This site asks a binder to suit several surfaces at once. A loop offers an exposed phenylalanine, which favors greasy or flat contact. Beside it, a helix presents polar and acidic groups, and a strand offers backbone hydrogen bonds with arginines close by. The target is an AsnC family transcriptional regulator from Paracoccaceae, possibly one domain of it, and the binder is a nanobody. Structures and binding effects alike are computed, not measured, and may be wrong.

Target sequence: MNCVFVQFRCTPGKTYEVATAIYDREIVSELFSTSGDWDLIAKIYIPSDADVGHYLSEKLFDIPDIVRTLTTMTFKAF

Starting nanobody: QVQLQESGGGLVQPGGSLRLSCSASGSVSSSMIFGWYRQALGKQRELVANIDGSGRAKYIDSVKGRFTISRDNAKNMVYLQMNSLKPEDTAVYFCNADWGFGAVNEEEYDYWGQGTQVTVSS

Residues are counted straight along each chain, not by an antibody scheme. In the starting model, I33 in CDR1 and N50, D52, R56 and K58 in CDR2 gather around target F61. D52 also hydrogen-bonds to target S57, while the R56 and K58 side chains reach target backbone, R56 at S57 and E58, K58 at F61. In CDR3, the backbones of G100, F101 and A103 hydrogen-bond to the target strand, G100 at T69 and the other two at T71. The F101 ring covers target L56, S57, L60, F61 and T69. E106 rests on target L70, and Y109 on target R68.

## Mutant 1: positions 52 and 110

Mutant: D to Y at position 52 with D to N at position 110; predicted classification: strongly affinity-reducing. The starting design stays the current lead. D52, in CDR2, hydrogen-bonds to target S57 and packs against F61; D110, late in CDR3, only grazes target R68. The model places neither replacement reliably. One plausible reason is that tyrosine is too bulky for the space aspartate fills, but the two swaps are not separated.

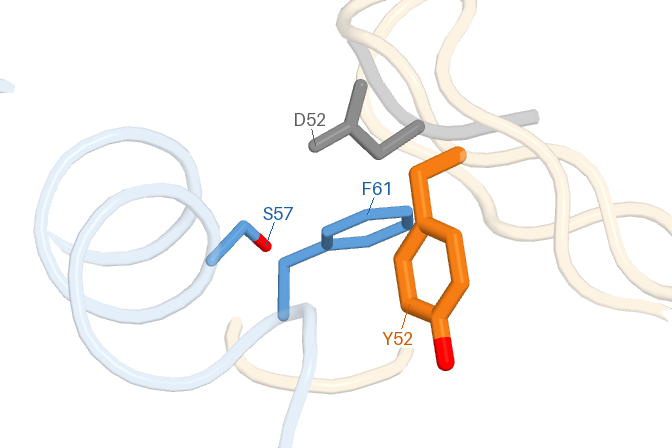
The swap D to Y at position 52, with the old side chain in gray, the new one in orange and target residues S57 and F61 in blue. Throughout, dashed lines are the polar contacts of just the one model drawn; a bond that most other predictions lack is treated as absent in the text.

## Mutant 2: positions 30, 31 and 102

The predicted effect of S to D at position 30, S to H at position 31 and G to A at position 102, judged against the current lead, is a large improvement. This mutant becomes the lead. In CDR1, S30 has no lasting contact and S31 only brushes target D51 and H54. Now D30 hydrogen-bonds to target H54, and H31 hydrogen-bonds to D51 while packing on D51, G53 and H54. Longer polar side chains probably suit this polar patch. A102 in CDR3 still just grazes G53, and its share is unknown.

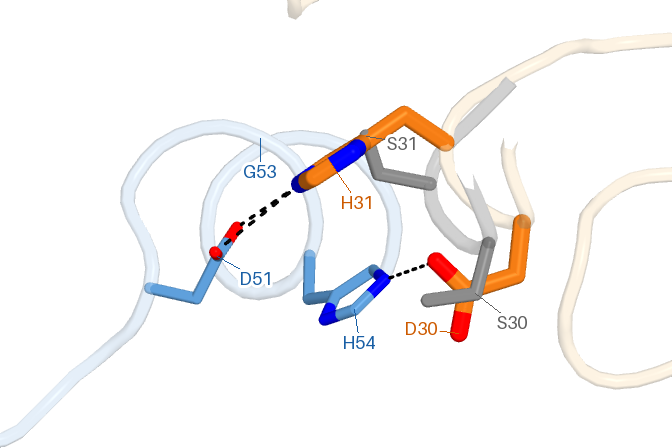
The swaps S to H at position 31 and S to D at position 30, beside target D51, G53 and H54.

## Mutant 3: positions 31 and 52

If H to L at position 31 and D to G at position 52 were made, binding would probably be compromised. The lead is unchanged. L31 still packs on target G53 and H54 but loses the hydrogen bond to D51. G52 has no side chain to reach target S57 and hardly meets F61, and neighboring N50 also loses its packing on F61. The likely cause is lost polar contact, though either swap could be responsible.

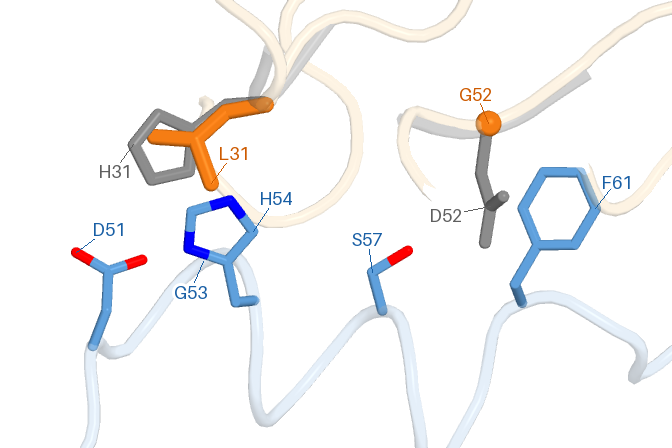
The swaps H to L at position 31 and D to G at position 52, near target D51, G53, H54, S57 and F61.

## Mutant 4: positions 30 and 109

Here is the predicted call for D to S at position 30 with Y to P at position 109: binding is far down. The current lead holds. D30 had hydrogen-bonded to target H54, and Y109 in CDR3 had packed on R68 and T69. Neither new residue settles into a dependable position. Proline lacks the aromatic ring and stiffens the chain, which may disturb CDR3, but the serine swap could also contribute.

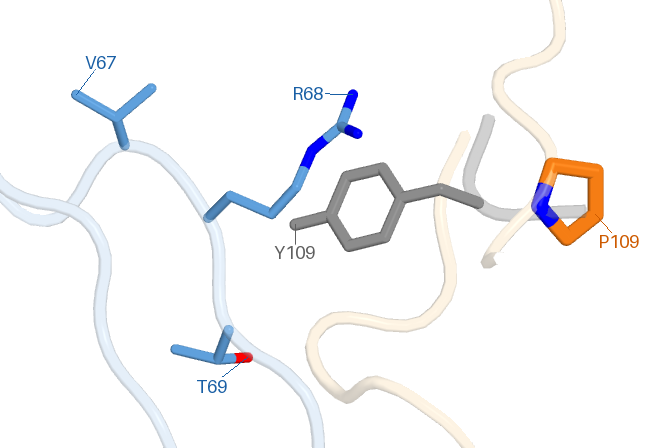
The swap Y to P at position 109, laid onto the earlier design's pose, with target V67, R68 and T69.

## Mutant 5: positions 31 and 56

With H to S at position 31 and R to W at position 56, the mutant's grip on the target is predicted to be looser than before. The lead stays. S31 keeps some packing on target H54 but loses D51 and G53. W56, in CDR2, packs on F61 and D62, yet gives up arginine's hydrogen bond to the S57 backbone and its contact with E58. D30 also loses its bond to H54. Exchanging a positive charge for a neutral ring beside acidic E58 probably costs something, as may the shorter serine.

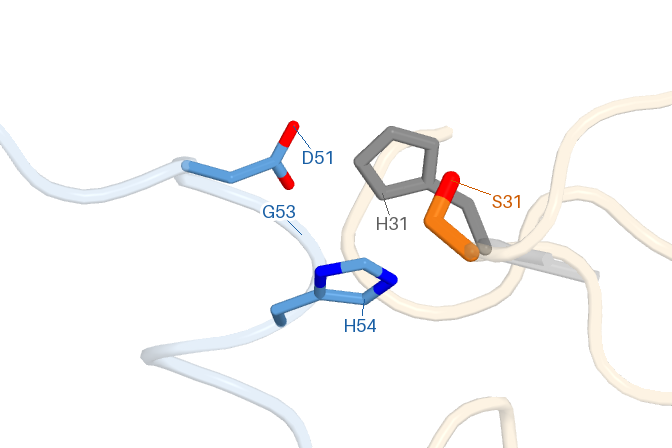
The swap H to S at position 31, facing target D51, G53 and H54.

## Mutant 6: positions 51 and 104

Mutant: I to T at position 51 with V to W at position 104; predicted classification: affinity-enhancing. It becomes the current lead. Residue 51, in CDR2, skims target F61 both before and after the swap. Residue 104, in CDR3, likewise only skims target L70 and T71, even as a much larger tryptophan. These contacts do not explain the gain, nor show which swap provides it.

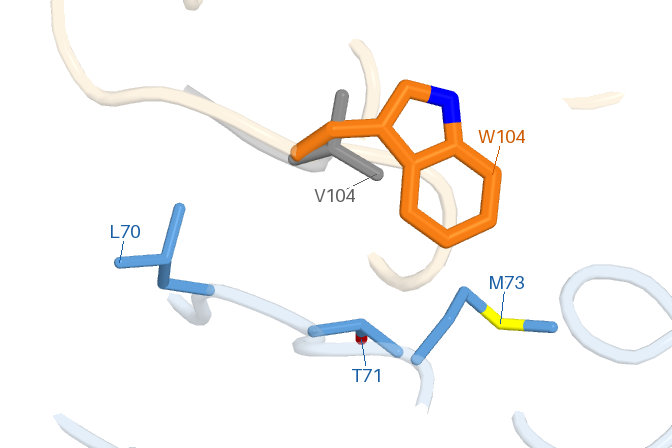
The swap V to W at position 104, near target L70, T71 and M73.

## Mutant 7: positions 30, 51 and 103

The predicted effect of D to S at position 30, T to I at position 51 and A to Y at position 103, judged against the current lead, is a large reduction. The lead is kept. S30 merely grazes target H54 where D30 had hydrogen-bonded, and I51 meets F61 as faintly as T51 did. Y103 keeps its backbone bond to target T71 and adds packing on L70, while W104 picks up V52. However, E106 loses its packing on W38 and L70. The large tyrosine may crowd E106 out, though the swaps remain entangled.

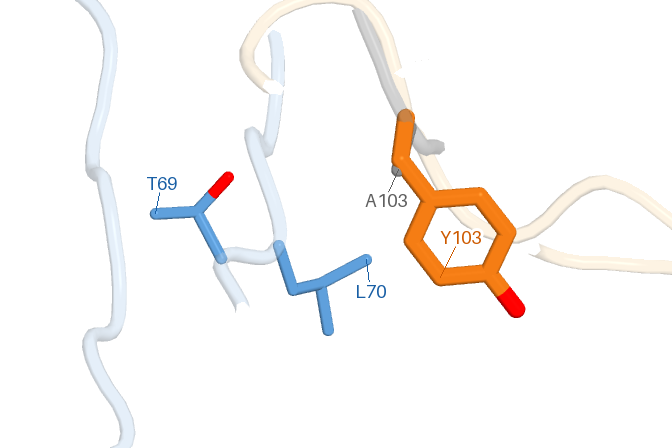
The swap A to Y at position 103, beside target T69 and L70.

## Mutant 8: positions 58 and 100

If K to S at position 58 and G to Q at position 100 were made, binding would probably be badly compromised. The lead remains. The K58 side chain, in CDR2, hydrogen-bonds to the backbone of target F61 and I63 and packs on F61 and D62. G100, in CDR3, offers a backbone bond to T69. Neither replacement is modeled with any certainty. Serine is too short to replace lysine's reach and has no charge to set against D62, a likely but unisolated cost.

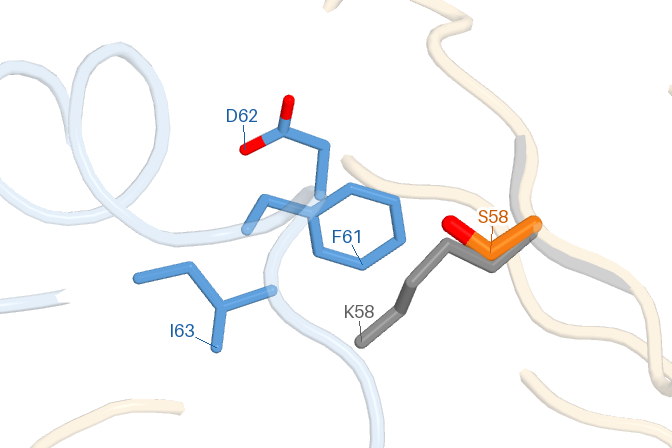
The swap K to S at position 58, laid onto the earlier design's pose, with target F61, D62 and I63.

## Mutant 9: positions 101, 103 and 109

Here is the predicted call for F to Y at position 101, A to Y at position 103 and Y to R at position 109: binding is down. The lead does not change. Y101 gains target V6 and F8 but leaves F61. Y103 adds L70, and E106 again loses W38 and L70. R109 still packs on R68 and its side chain bonds to the T69 backbone, while R56 gains a bond to the S57 backbone and D52 loses its bond to S57. Placing one arginine against another probably brings repulsion that the added contacts do not repay.

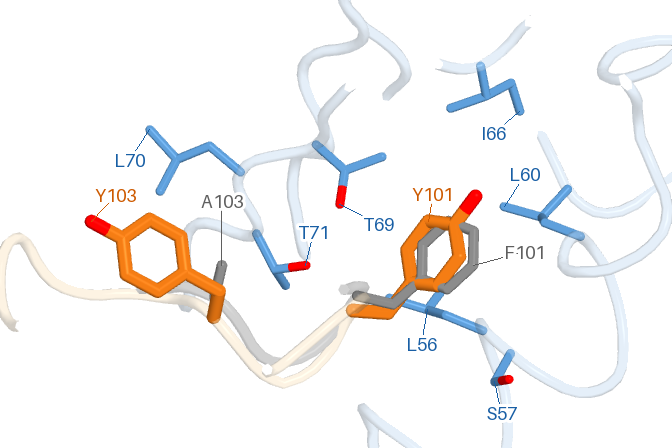
The swaps F to Y at position 101 and A to Y at position 103, among target L56, S57, L60, I66, T69, L70 and T71.

## Mutant 10: positions 33, 52 and 109

With I to L at position 33, D to S at position 52 and Y to F at position 109, the mutant's grip is predicted to be far looser than before. The lead stands. L33 still packs on target F61, as does S52, but S52 no longer bonds to S57. F109 keeps R68 and adds W38 and L70. Elsewhere, K58 leaves D62, F101 leaves F61 and E106 leaves W38. Losing the charged, hydrogen-bonding aspartate is a plausible part of the cost.

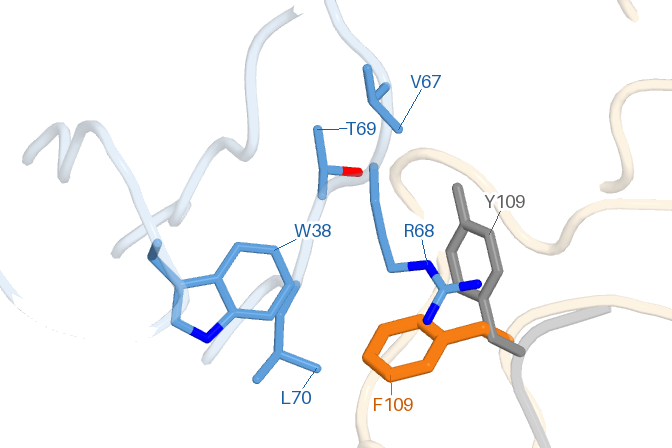
The swap Y to F at position 109, near target W38, V67, R68, T69 and L70.

## Mutant 11: positions 100 and 109

Mutant: G to N at position 100 with Y to F at position 109; predicted classification: strongly affinity-reducing. The current lead is retained. N100 only brushes target T69, without glycine's backbone hydrogen bond. F109 packs on R68 and L70, but E106 loses W38. Any side chain at position 100 may be hard to fit where glycine had none; the phenylalanine's share is unclear.

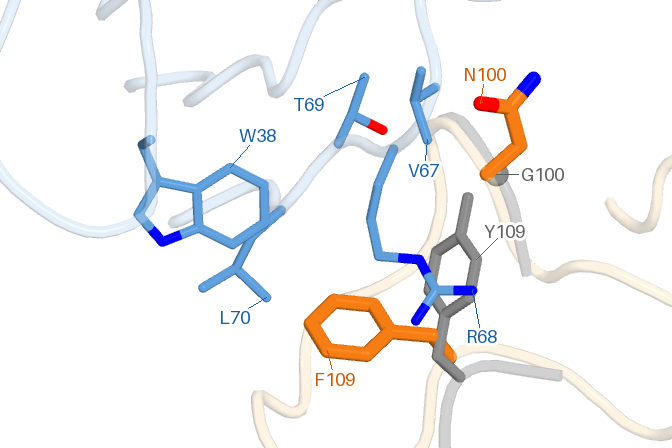
The swaps Y to F at position 109 and G to N at position 100, with target W38, V67, R68, T69 and L70.

## Mutant 12: positions 100 and 105

The predicted effect of G to R at position 100 and N to D at position 105, judged against the current lead, is a large reduction. The lead carries on. G100 had bonded to target T69 through its backbone, and N105, also in CDR3, had just touched R68 and L70. The model is unsure where either new residue sits. Arginine's bulk at a glycine position is the simpler suspect, since an acid near R68 should not repel it.

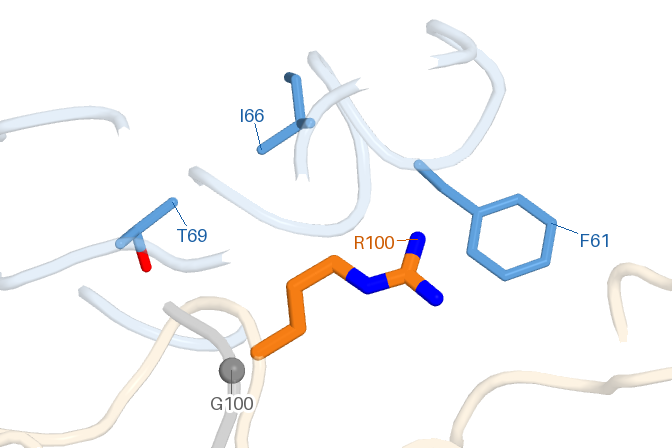
The swap G to R at position 100, near target F61, I66 and T69.

## Mutant 13: positions 103 and 109

If A to Y at position 103 and Y to L at position 109 were made, binding would probably be badly compromised. The lead is untouched. Y103 keeps its backbone bond to target T71 and packs on L70; L109 still packs on R68, and R56 regains a bond to the S57 backbone. Against that, F101 leaves F61, and E106 loses W38 and L70. Leucine lacks tyrosine's ring and hydroxyl, which may matter beside R68, but the bulky Y103 is an equal suspect.

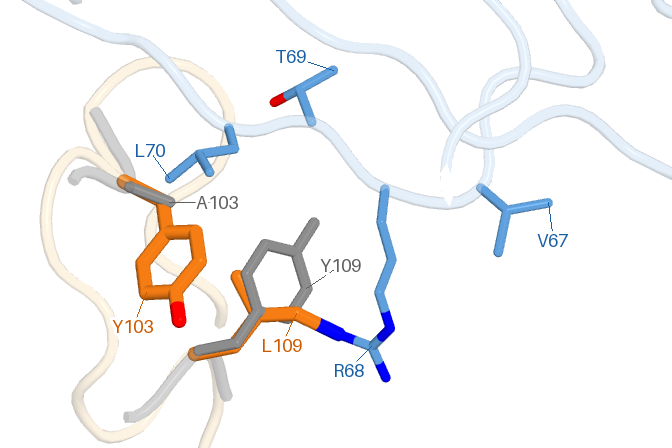
The swaps A to Y at position 103 and Y to L at position 109, beside target V67, R68, T69 and L70.

## Mutant 14: positions 30, 52 and 100

Here is the predicted call for D to Y at position 30, D to E at position 52 and G to P at position 100: binding is far down. The lead persists. The lost originals had bonded to target H54, S57 and T69 respectively, and none of the replacements is placed reliably. Glutamate keeps the charge of D52 but is longer, so size may matter there. Proline, which has no backbone NH to offer, may also disrupt CDR3.

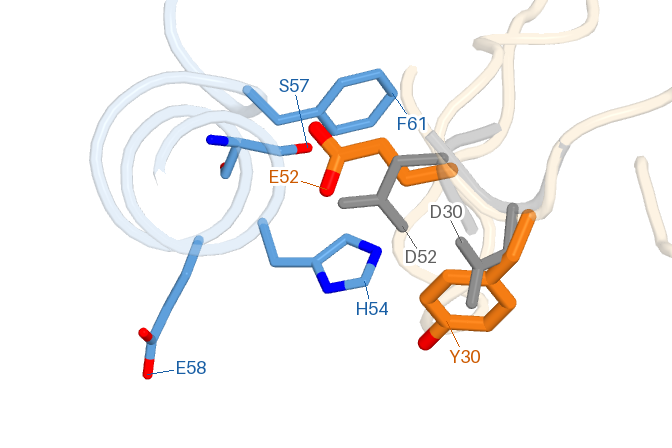
The swaps D to Y at position 30 and D to E at position 52, laid onto the earlier design's pose, with target H54, S57, E58 and F61.

## Mutant 15: positions 33 and 100

With I to T at position 33 and G to P at position 100, the mutant's grip is predicted to be far looser than before. The lead remains in place. I33 had packed on target F61 and G100 had bonded to T69; the modeled positions of both replacements are doubtful. Threonine is smaller and more polar than isoleucine, so it probably covers F61 less well, but proline is changed alongside it.

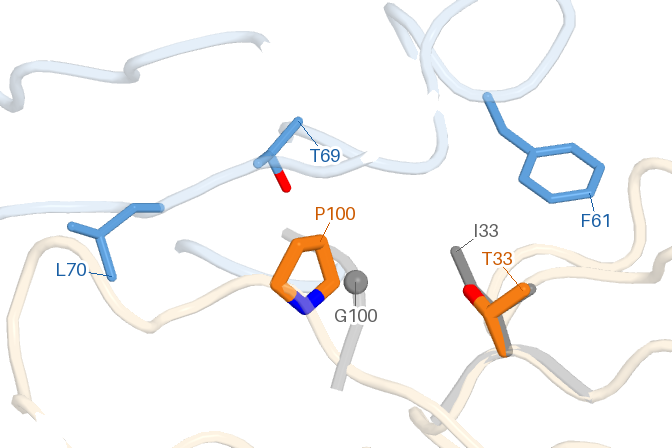
The swaps G to P at position 100 and I to T at position 33, laid onto the earlier design's pose, with target F61, T69 and L70.

## Mutant 16: positions 30, 52 and 104

Mutant: D to E at position 30, D to Y at position 52 and W to F at position 104; predicted classification: strongly affinity-reducing. The lead is still the same. D30 and D52 had bonded to target H54 and S57, while W104 had skimmed L70 and T71. No replacement has a trustworthy position. Y52 again brings bulk and removes a charge, a likely contributor, but the contacts cannot divide the loss.

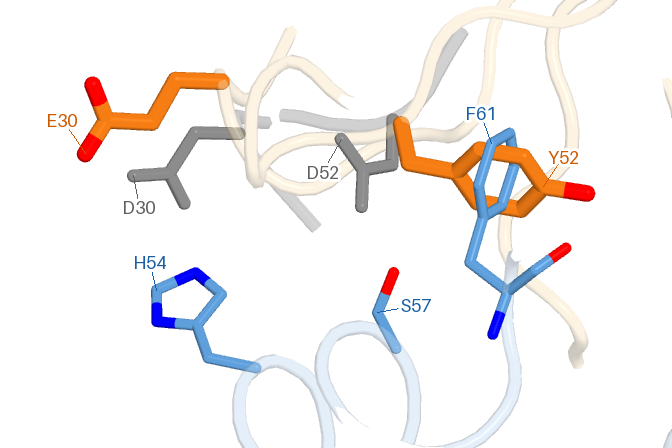
The swaps D to Y at position 52 and D to E at position 30, laid onto the earlier design's pose, with target H54, S57 and F61.

## Mutant 17: positions 30, 104 and 109

The predicted effect of D to S at position 30, W to G at position 104 and Y to K at position 109, judged against the current lead, is a reduction. The lead holds. S30 keeps a hydrogen bond to target H54 this time, and G104 grazes L70 and T71 much as W104 did. K109, however, has no lasting contact, where Y109 had packed on R68. Like charges probably push lysine away from that arginine.

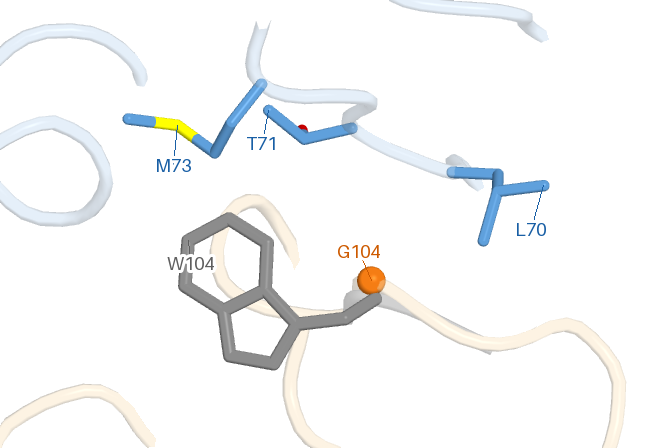
The swap W to G at position 104, near target L70, T71 and M73.

## Mutant 18: positions 33, 104 and 105

If I to F at position 33, W to V at position 104 and N to T at position 105 were made, binding would probably be improved. This mutant becomes the lead. F33 packs on target S57 as well as F61, while F101 gives up F61. V104 and T105 make only glancing contact, V104 with L70 and T71, T105 with L70. E106 gains salt bridges to R9 and R68. The larger aromatic ring probably suits F61, but the three swaps share the credit.

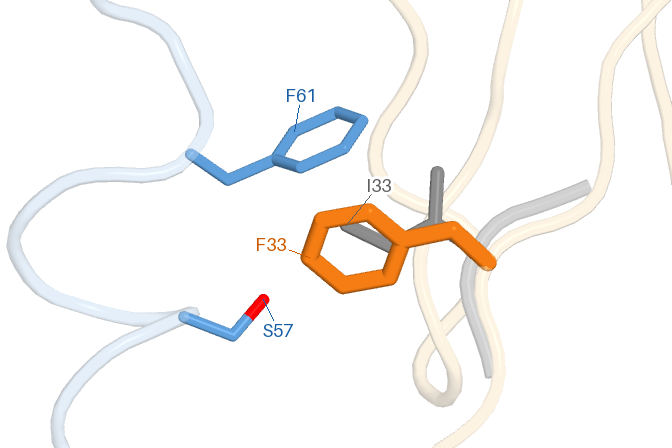
The swap I to F at position 33, facing target S57 and F61.

## The best design

Mutant 18 is the overall best, predicted to bind far better than the starting design. It carries D30, H31, F33, T51, A102 and T105; position 104 is back to its original valine.

Final nanobody: QVQLQESGGGLVQPGGSLRLSCSASGSVSDHMFFGWYRQALGKQRELVANTDGSGRAKYIDSVKGRFTISRDNAKNMVYLQMNSLKPEDTAVYFCNADWGFAAVTEEEYDYWGQGTQVTVSS

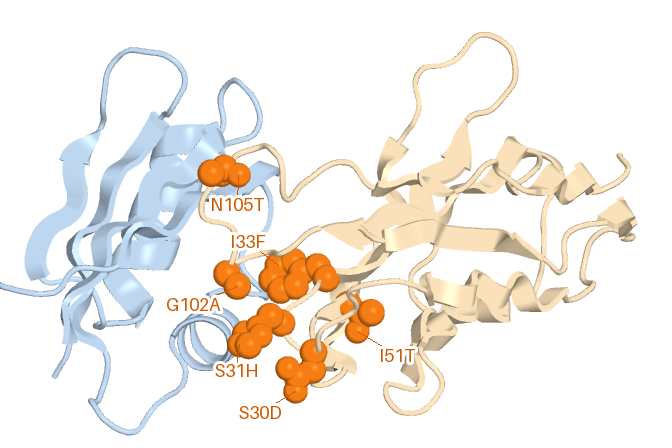
The whole final complex, with the target in pale blue, the nanobody in pale orange and the side chains that differ from the start as orange spheres.

## What this target wants from a binder

The predictions favor a polar CDR1 tip, an aromatic contact with target F61 and a compact CDR3 lying along the target strand. At position 31, histidine meets D51, G53 and H54; leucine and serine both lose contacts in weaker mutants. Aspartate at position 30 accompanies the large early gain, but serine can sometimes keep the bond to H54, so its need is less certain.

Position 33 favors a greasy side chain, with phenylalanine in the best design. Position 52 favors aspartate: tyrosine, glycine, serine and glutamate all appear in weaker mutants, though never alone. Lysine at position 58 and arginine at position 56 suit the nearby backbone and acidic groups, on the evidence of one bundled swap each.

In CDR3, glycine at position 100 looks hard to replace, since every mutant with glutamine, asparagine, arginine or proline there falls far behind. Phenylalanine at position 101 covers the helix and strand, and its one swap, to tyrosine, is also bundled. Small alanine at position 103 seems preferable to tyrosine, which each time coincides with E106 losing contacts. E106 is best left free to pair with R9 and R68.

Tyrosine at position 109 is favored over every alternative tried, and positive charge beside R68 is best avoided. Positions 51, 102, 104 and 105 touch the target too lightly for their contacts to give a firm rule. Because no swap was tested alone, all these preferences remain provisional.